Client: The target is an ESAT-6-like protein from Nocardia, and the site mixes greasy and aromatic side chains with charged and polar ones, nearly all on helices. How does a binder cover the first kind without stranding the second?

The target sequence: MAGQLEASEEAIRKFTENCRQRHSDLQASITALNAKSDATTATWSGAARGAFDTLMDNYFAQAKKLNDQLDQTSDKLAHAGTKFADQDQQFAQQVAAQASSLDLP

The starting design, an 83-residue minibinder: MSRRIRRILRELARHLAEDAEELVDDTEDIARVSRPVGRIVRRATRRIVRDLAELADAAIALIGPDEESRRVRRRFRRLLRRL

Predicted structure:
Amino acid sequence: MAGQLEASEEAIRKFTENCRQRHSDLQASITALNAKSDATTATWSGAARGAFDTLMDNYFAQAKKLNDQLDQTSDKLAHAGTKFADQDQQFAQQVAAQASSLDLP
Amino acid sequence: MSRRIRRILRELARHLAEDAEELVDDTEDIARVSRPVGRIVRRATRRIVRDLAELADAAIALIGPDEESRRVRRRFRRLLRRL
């Protein structure tokens, strides 16, 4: 159990970093796609352009929702990971605080 | 592994598949309206969905295989075939 917990903590940290990288990559992809779409449709007008803009807006809204989800998941996992590290840090801080209280503030 | 972390990972894998499917649906709608933009969007969507499938597979590896995880893997496989 102790060895599995340590391996799980490292695996969760690596997954969180992977998730953050995917968030960054998706943001870059959205930006690049928006620019390419705008360039391709720069001379379009009228009802066809309006209908197309609606379709692209839907796509970008879904991509943004996904990207926000990656960001939120990364944060949730980071907080869960810090709870394990915080337990060790809280113990170390309790020991350090007791030593410091002997010296007074 | 804590129950909360397992839940977060399971929810992520499910939501990635759902959101990926919406992107693929939108990509197909765009491709029906404009061939040149459809090609651009399809290429971007394929890369995104492949990355999401890899991330979902990594999450499943951490929580272990179960019925829902197998459904997520099948869903991504179908989505990639559509692209």
């Amino acid at each position: 159990m102790a060895g599995q917990l340590e391996a799980s903590e490292e695996a969760i940290r690596k997954f969180t970093e992977n998730c953050r990288q995917r968030h960054s990559d998706l943001q870059a992809s959205i930006t690049a796609l928006n620019a390419k779409s705008d360039a391709t449709t720069a001379t379009w007008s009228g009802a066809a352009r309006g209908a197309f803009d609606t379709l692209m807006d839907n796509y970008f809204a879904q991509a943004k929702k996904l990207n926000d989800q990656l960001d939120q998941t990364s944060d949730k996992l980071a907080h869960a990971g810090t709870k394990f590290a915080d337990q060790d840090q809280q113990f170390a801080q309790q020991v350090a605080a007791q030593a410091s209280s002997l010296d007074l503030p | 592994m804590s129950r909360r972390i397992r839940r977060i990972l399971r929810e992520l894998a499910r939501h990635l598949a759902e959101d990926a499917e919406e992107l693929v649906d939108d990509t197909e709608d765009i491709a029906r309206v404009s061939r040149p933009v459809g090609r651009i969007v399809r290429r971007a969507t394929r890369r995104i969905v492949r990355d999401l499938a890899e991330l979902a597979d990594a999450a499943i590896a951490l929580i272990g295989p179960d019925e829902e995880s197998r459904r997520v893997r099948r869903r991504f496989r179908r989505l990639l075939r559509r692209l």

Consultant: It lays two helices along the site, and we can examine the fit through its mutants. Every structure and change in binding here is a prediction, not a measurement. The starting design is the initial running best, and each mutant is built on the running best and compared with it.

Client: Judge the I30P mutant: does predicted binding drop?

Consultant: Yes, it drops sharply, and no reliable pose emerges. I30, in the binder's first helix, nestles against the target's F52, L55, M56 and Y59. Proline probably both underfills that hydrophobic patch and disrupts the helix.

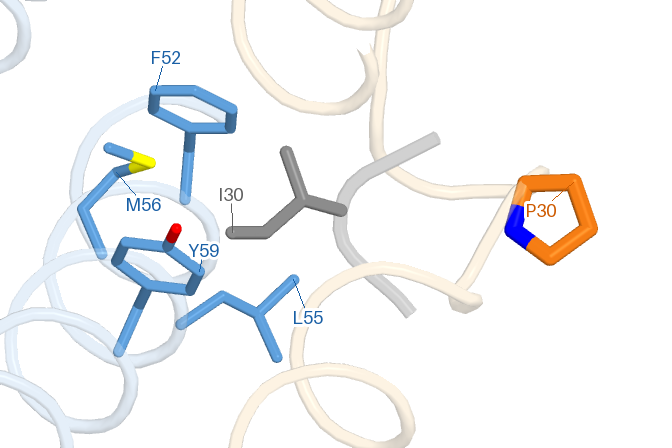
I30P, laid onto the earlier pose, beside target F52, L55, M56 and Y59, with the old side chain gray, the new one orange and target residues blue. Each close-up shows one of several predicted models, with close polar atoms joined by dashes; the text follows the consensus of the predictions, so the two can differ.

Client: In the model, does L23F+I30Y tighten or loosen the complex?

Consultant: It loosens the modelled complex greatly, leaving the placement uncertain. The binder's L23 lies against target Y59, Q62 and A63, one patch along from I30. Two aromatic rings may be too bulky here, though neither can be blamed alone.

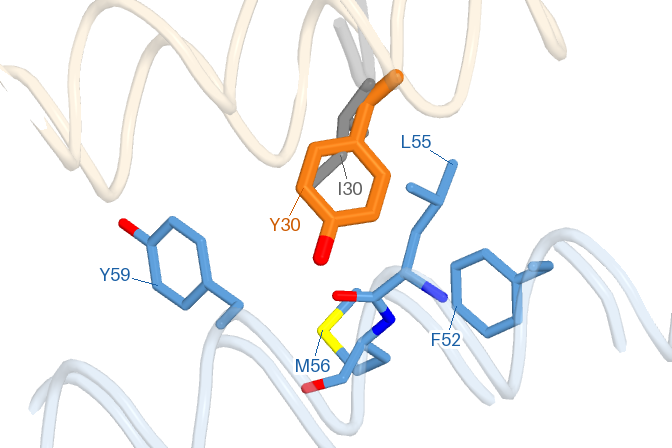
I30Y with target F52, L55, M56 and Y59.

Client: Does D26S+L55K weaken or strengthen the association?

Consultant: It is predicted to weaken it. Serine keeps the aspartate's contact with target Y59 and adds a hydrogen bond to N58. On the second helix, the binder's L55 touches target F15, N18, C19 and R22. Lysine hydrogen-bonds to N18 but leaves F15 and brings positive charge near R22, which plausibly outweighs the new bonds.

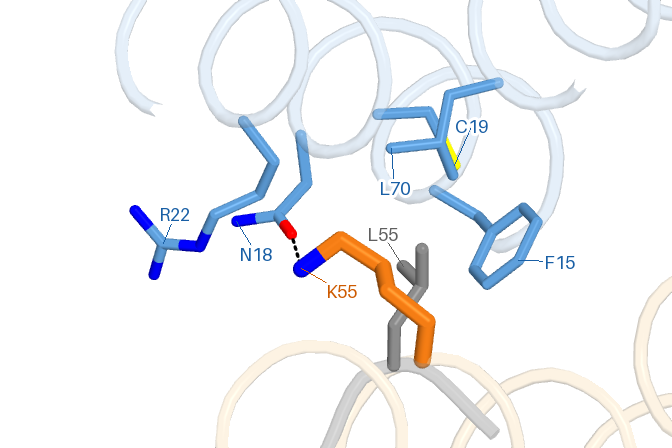
L55K with target F15, N18, C19, R22 and L70.

Client: Gain, loss or no change from L55N alone?

Consultant: A predicted loss. Asparagine still reaches target F15 and R22, but no longer N18 or C19. Even a neutral polar group falls short, suggesting that this spot needs leucine's hydrophobic bulk.

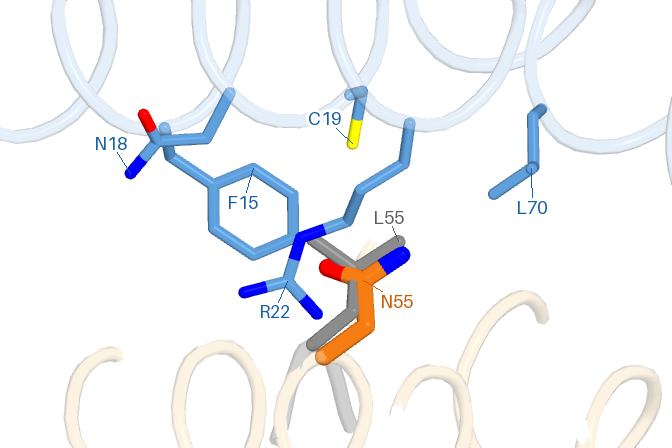
L55N with target F15, N18, C19, R22 and L70.

Client: Judge L62R: does binding drop?

Consultant: Yes, predicted binding drops. The binder's L62 rests on the target's F15, whereas arginine only grazes A11. That ring seems to need a nonpolar cover.

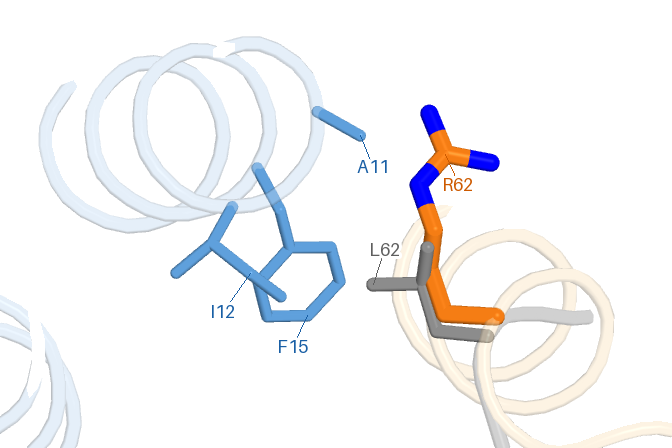
L62R with target A11, I12 and F15.

Client: Does S2V+D29K+E54K+L55R tighten or loosen the complex?

Consultant: The modelled complex is far looser, with no trustworthy pose. The binder's S2 and D29 only skim target F84 and L55, respectively, but its E54 forms a salt bridge with target R22. Positive charges at both 54 and 55 could repel that arginine, although the substitutions cannot be separated.

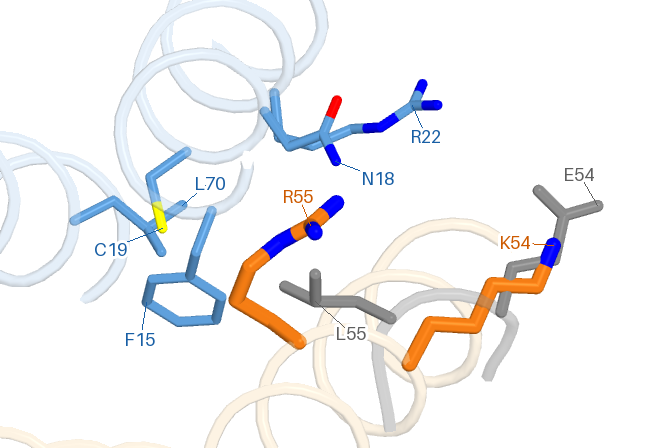
L55R and E54K with target F15, N18, C19, R22 and L70.

Client: Does I48V+A59I weaken or strengthen the association?

Consultant: It weakens it in the prediction. Binder position 48 still touches target L26, and 59 still touches F15, while the binder's I8 slips off K76. Shrinking one side chain and enlarging the other may spoil the fit, but the contacts give no clear cause.

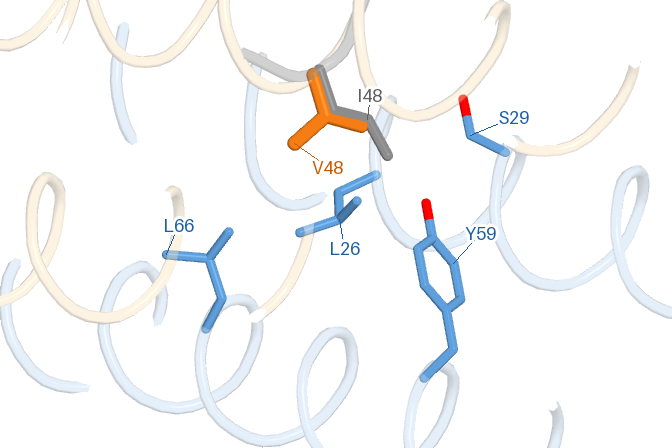
I48V with target L26, S29, Y59 and L66.

Client: Gain, loss or no change from H15T?

Consultant: A predicted gain, making this the running best. Histidine on the binder's first helix simply leans on target Q69, while threonine hydrogen-bonds to it. A small hydroxyl-bearing side chain appears to suit that amide.

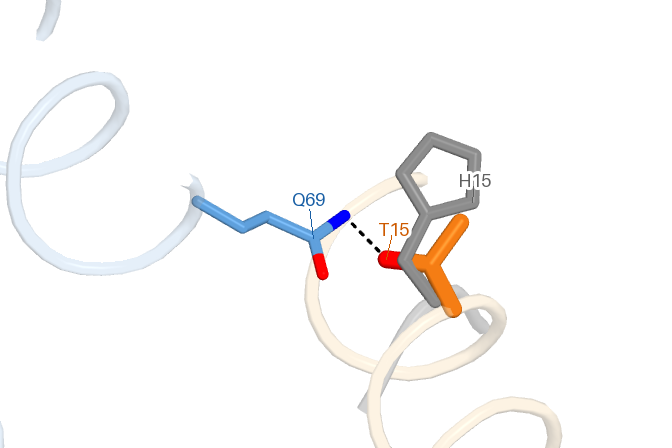
H15T with target Q69.

Client: Judge D19E+I40L: does binding drop?

Consultant: No, predicted binding climbs, and both substitutions join H15T in the running best. The binder's D19 already pairs with target K65 and touches L66. Glutamate keeps both, lies along K65 and adds hydrogen bonds to Q62, one involving backbone. Leucine at 40 meets target K36 just as isoleucine does. Glutamate's longer reach is an appealing explanation, but the credit belongs to the pair.

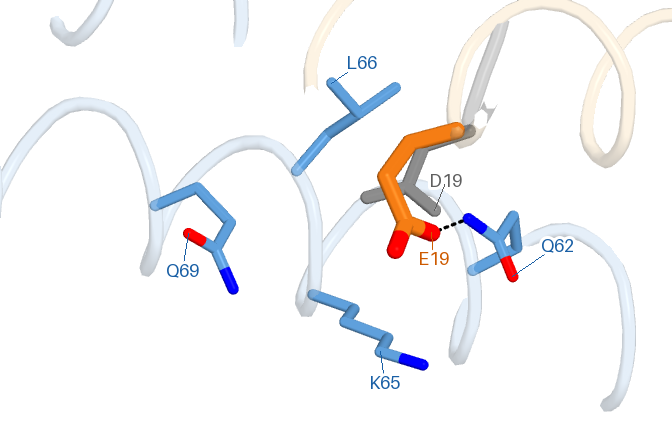
D19E with target Q62, K65, L66 and Q69.

Client: Does I8L+E19V+L23I+D26A tighten or loosen the complex?

Consultant: It loosens the modelled complex. Binder position 8 keeps target K76 and L77, and 26 keeps Y59. However, valine at 19 retains only L66, giving up the K65 salt bridge and the bonds to Q62, and isoleucine at 23 loses A63. Either loss could contribute.

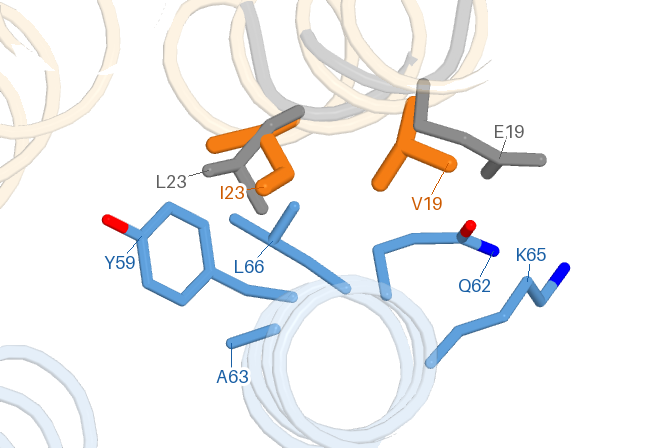
L23I and E19V with target Y59, Q62, A63, K65 and L66.

Client: Does E22L+V41F+I48V+L55P weaken or strengthen the association?

Consultant: The prediction is a weaker association. Phenylalanine at binder position 41 adds target S37 and F60 to valine's L33, M56 and Y59. But position 22 nearly lets go of Q62, 48 loses S29, and 55 loses N18 and C19. Proline may also distort the second helix, where the binder's D51 loses its salt bridge to target R22.

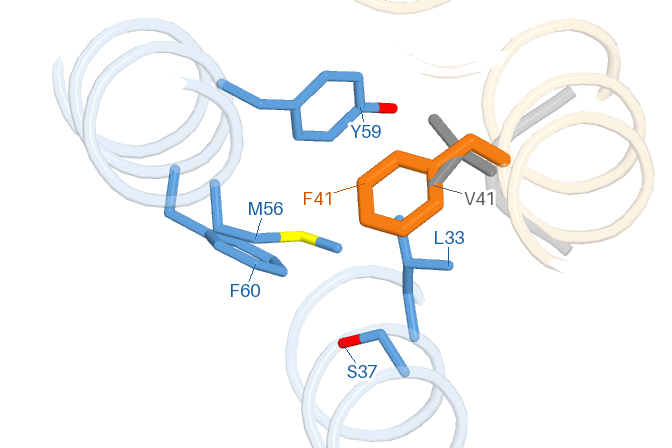
V41F with target L33, S37, M56, Y59 and F60.

Client: Gain, loss or no change from R4W+L12H?

Consultant: A large predicted loss. Neither residue at binder position 4 holds a steady contact. Histidine at 12 keeps leucine's partners, target F15 and T73, and even hydrogen-bonds to T73. Burying a polar ring beside F15 may cost more than that bond returns, though the tryptophan could also matter.

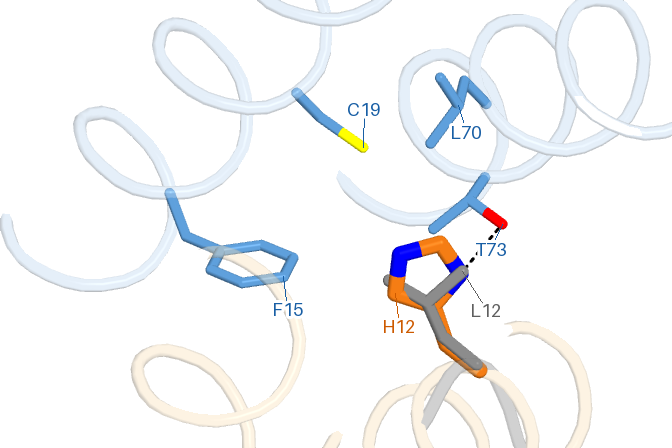
L12H with target F15, C19, L70 and T73.

Client: Judge L40R+D51E: does binding drop?

Consultant: Yes, steeply, in the prediction. Arginine at binder position 40 adds contact with target L33, but places a positive side chain against K36. Glutamate at 51 loses aspartate's salt bridge and packing with target R22 while staying near the negative D25. Both ends look electrostatically poorer.

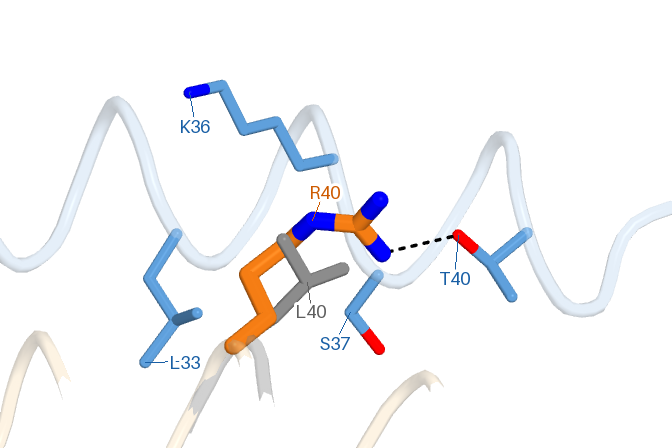
L40R with target L33, K36, S37 and T40.

Client: Does L12T+A20Y+E22T+I48Q tighten or loosen the complex?

Consultant: It loosens the modelled complex a great deal. Threonine at binder position 12 hydrogen-bonds to target T73 but leaves F15, and glutamine at 48 keeps L26 but loses S29. Tyrosine at 20 settles onto L66, which alanine hardly reaches, and 22 stays on Q62. The binder's L62 also comes off F15, so uncovering that ring is a likely contributor.

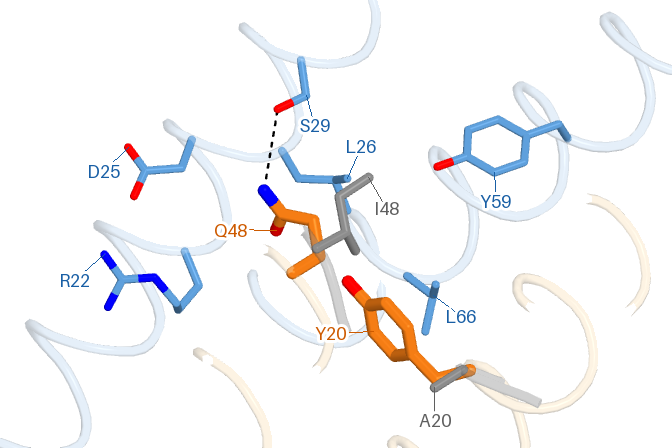
I48Q and A20Y with target R22, D25, L26, S29, Y59 and L66.

Client: Does E19V+D26A+I30L+A44R weaken or strengthen the association?

Consultant: It is expected to weaken it. Leucine at binder position 30 adds target F52, and 26 stays on Y59. Yet valine at 19 again forfeits the polar links to Q62 and K65, and arginine at 44 trades alanine's contact with L33 for a position near the positive K36. Those costs may mask any benefit at 30.

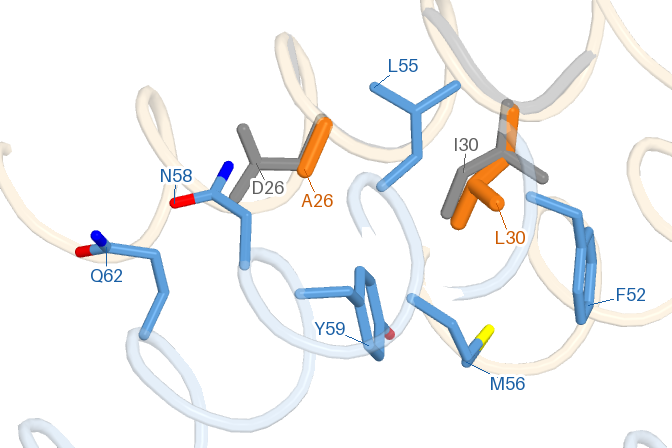
I30L and D26A with target F52, L55, M56, N58, Y59 and Q62.

Client: Gain, loss or no change from P36E+D51M+L52V+A53S?

Consultant: A predicted gain, so all four enter the running best. Glutamate at binder position 36 rests on target T40, which proline only brushes. Methionine at 51 lies across R22 and D25, shedding both a salt bridge and a like-charge encounter. Valine at 52 keeps L66, position 53 still has no steady partner, and the binder's L55 gains target L70. This mutant cannot tell us which substitution matters.

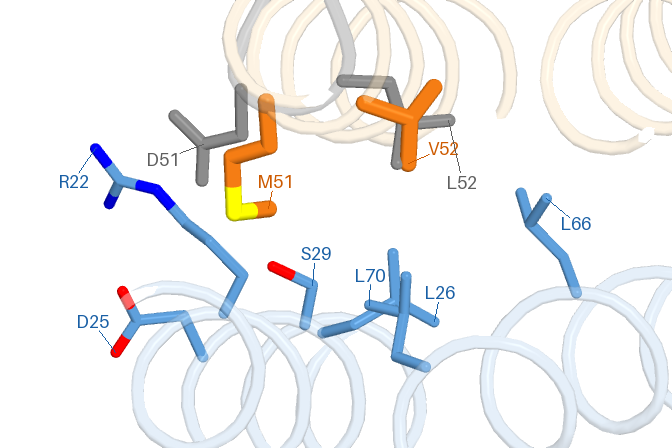
D51M and L52V with target R22, D25, L26, S29, L66 and L70.

Client: Judge E19Y+D26W+V41F+A58L: does binding drop?

Consultant: No, predicted binding holds about steady, and the running best stands. Tyrosine at binder position 19 adds target Q69; tryptophan at 26 adds L55, N58 and Q62; phenylalanine at 41 adds S37 and F60; and 58 stays on F15. Meanwhile, contacts with target T40, S29 and L70 disappear. The extra bulk seems to redistribute the fit without improving it.

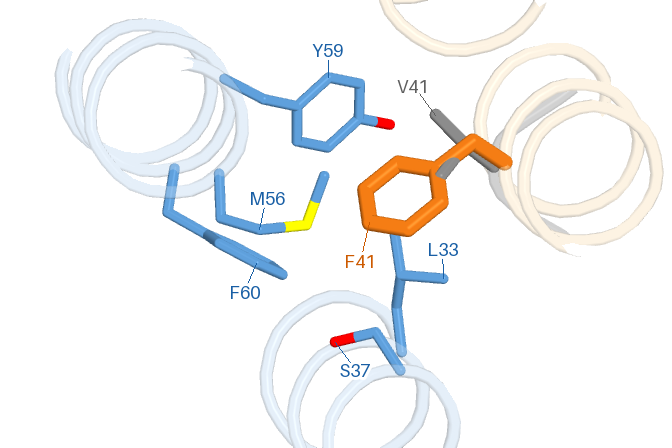
V41F with target L33, S37, M56, Y59 and F60.

Client: Does the reversion M51D tighten or loosen the complex?

Consultant: Neither; the modelled complex is about as tight, and methionine stays. Aspartate regains the salt bridge to target R22 but also its proximity to D25, and these may cancel. The earlier gain therefore probably comes from the substitutions at binder positions 36, 52 or 53.

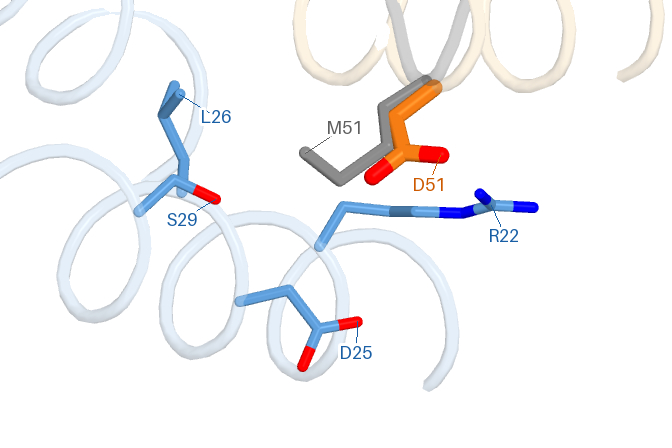
M51D with target R22, D25, L26 and S29.

Client: Does R47H weaken or strengthen the association?

Consultant: It weakens the predicted association severely. The binder's R47 scarcely meets target S29, whereas histidine lies against D25 and L26 in a shifted pose. Far away, the binder's I5 leaves target I12 and A80 for A92. The local contacts do not explain so large an effect.

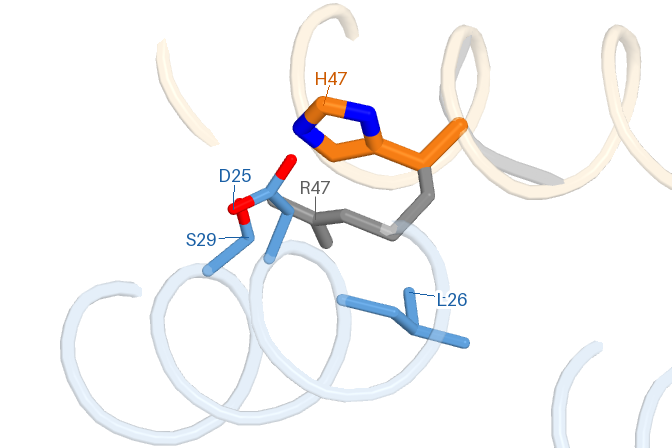
R47H with target D25, L26 and S29, the old binder laid onto the new pose.

Client: Which design comes out best overall?

Consultant: The one carrying H15T+D19E+P36E+I40L+D51M+L52V+A53S. It is predicted to bind far better than the start, and its modelled interface is a confident one.

Its sequence: MSRRIRRILRELARTLAEEAEELVDDTEDIARVSREVGRLVRRATRRIVRMVSELADAAIALIGPDEESRRVRRRFRRLLRRL

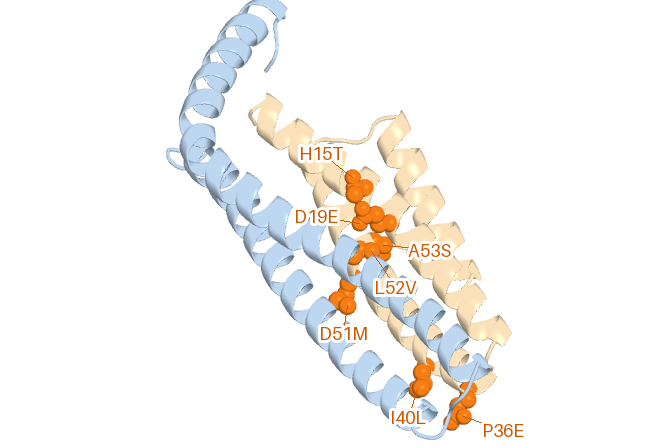
The whole final complex, with the target pale blue, the binder pale orange and side chains that differ from the start as orange spheres.

Client: So what does this target want from a binder?

Consultant: The predictions favor an aliphatic face with polar partners along its edge. Binder L9, L12, L55, A58, A59 and L62 surround target F15, and the evidence is most direct for leucine at 55 and 62. Binder L23, I30, V37 and V41 cover the stretch around target F52, M56 and Y59, with T45 hydrogen-bonding to Y59. Binder I5 and I8 cover the end near target L77 and F84, and I48 meets L26.

At the edge, they favor threonine at 15 beside target Q69, and glutamate at 19 and 54 beside K65 and R22, though the support for those glutamates comes from combined substitutions. Position 51 accepts methionine or aspartate, and 47 is best left as arginine.

They count against proline within the contacting helices, polar replacements around target F15, and added positive charge near R22 or K36. A new hydrogen bond or a bigger side chain is no reason to expect tighter binding if it disturbs the hydrophobic fit.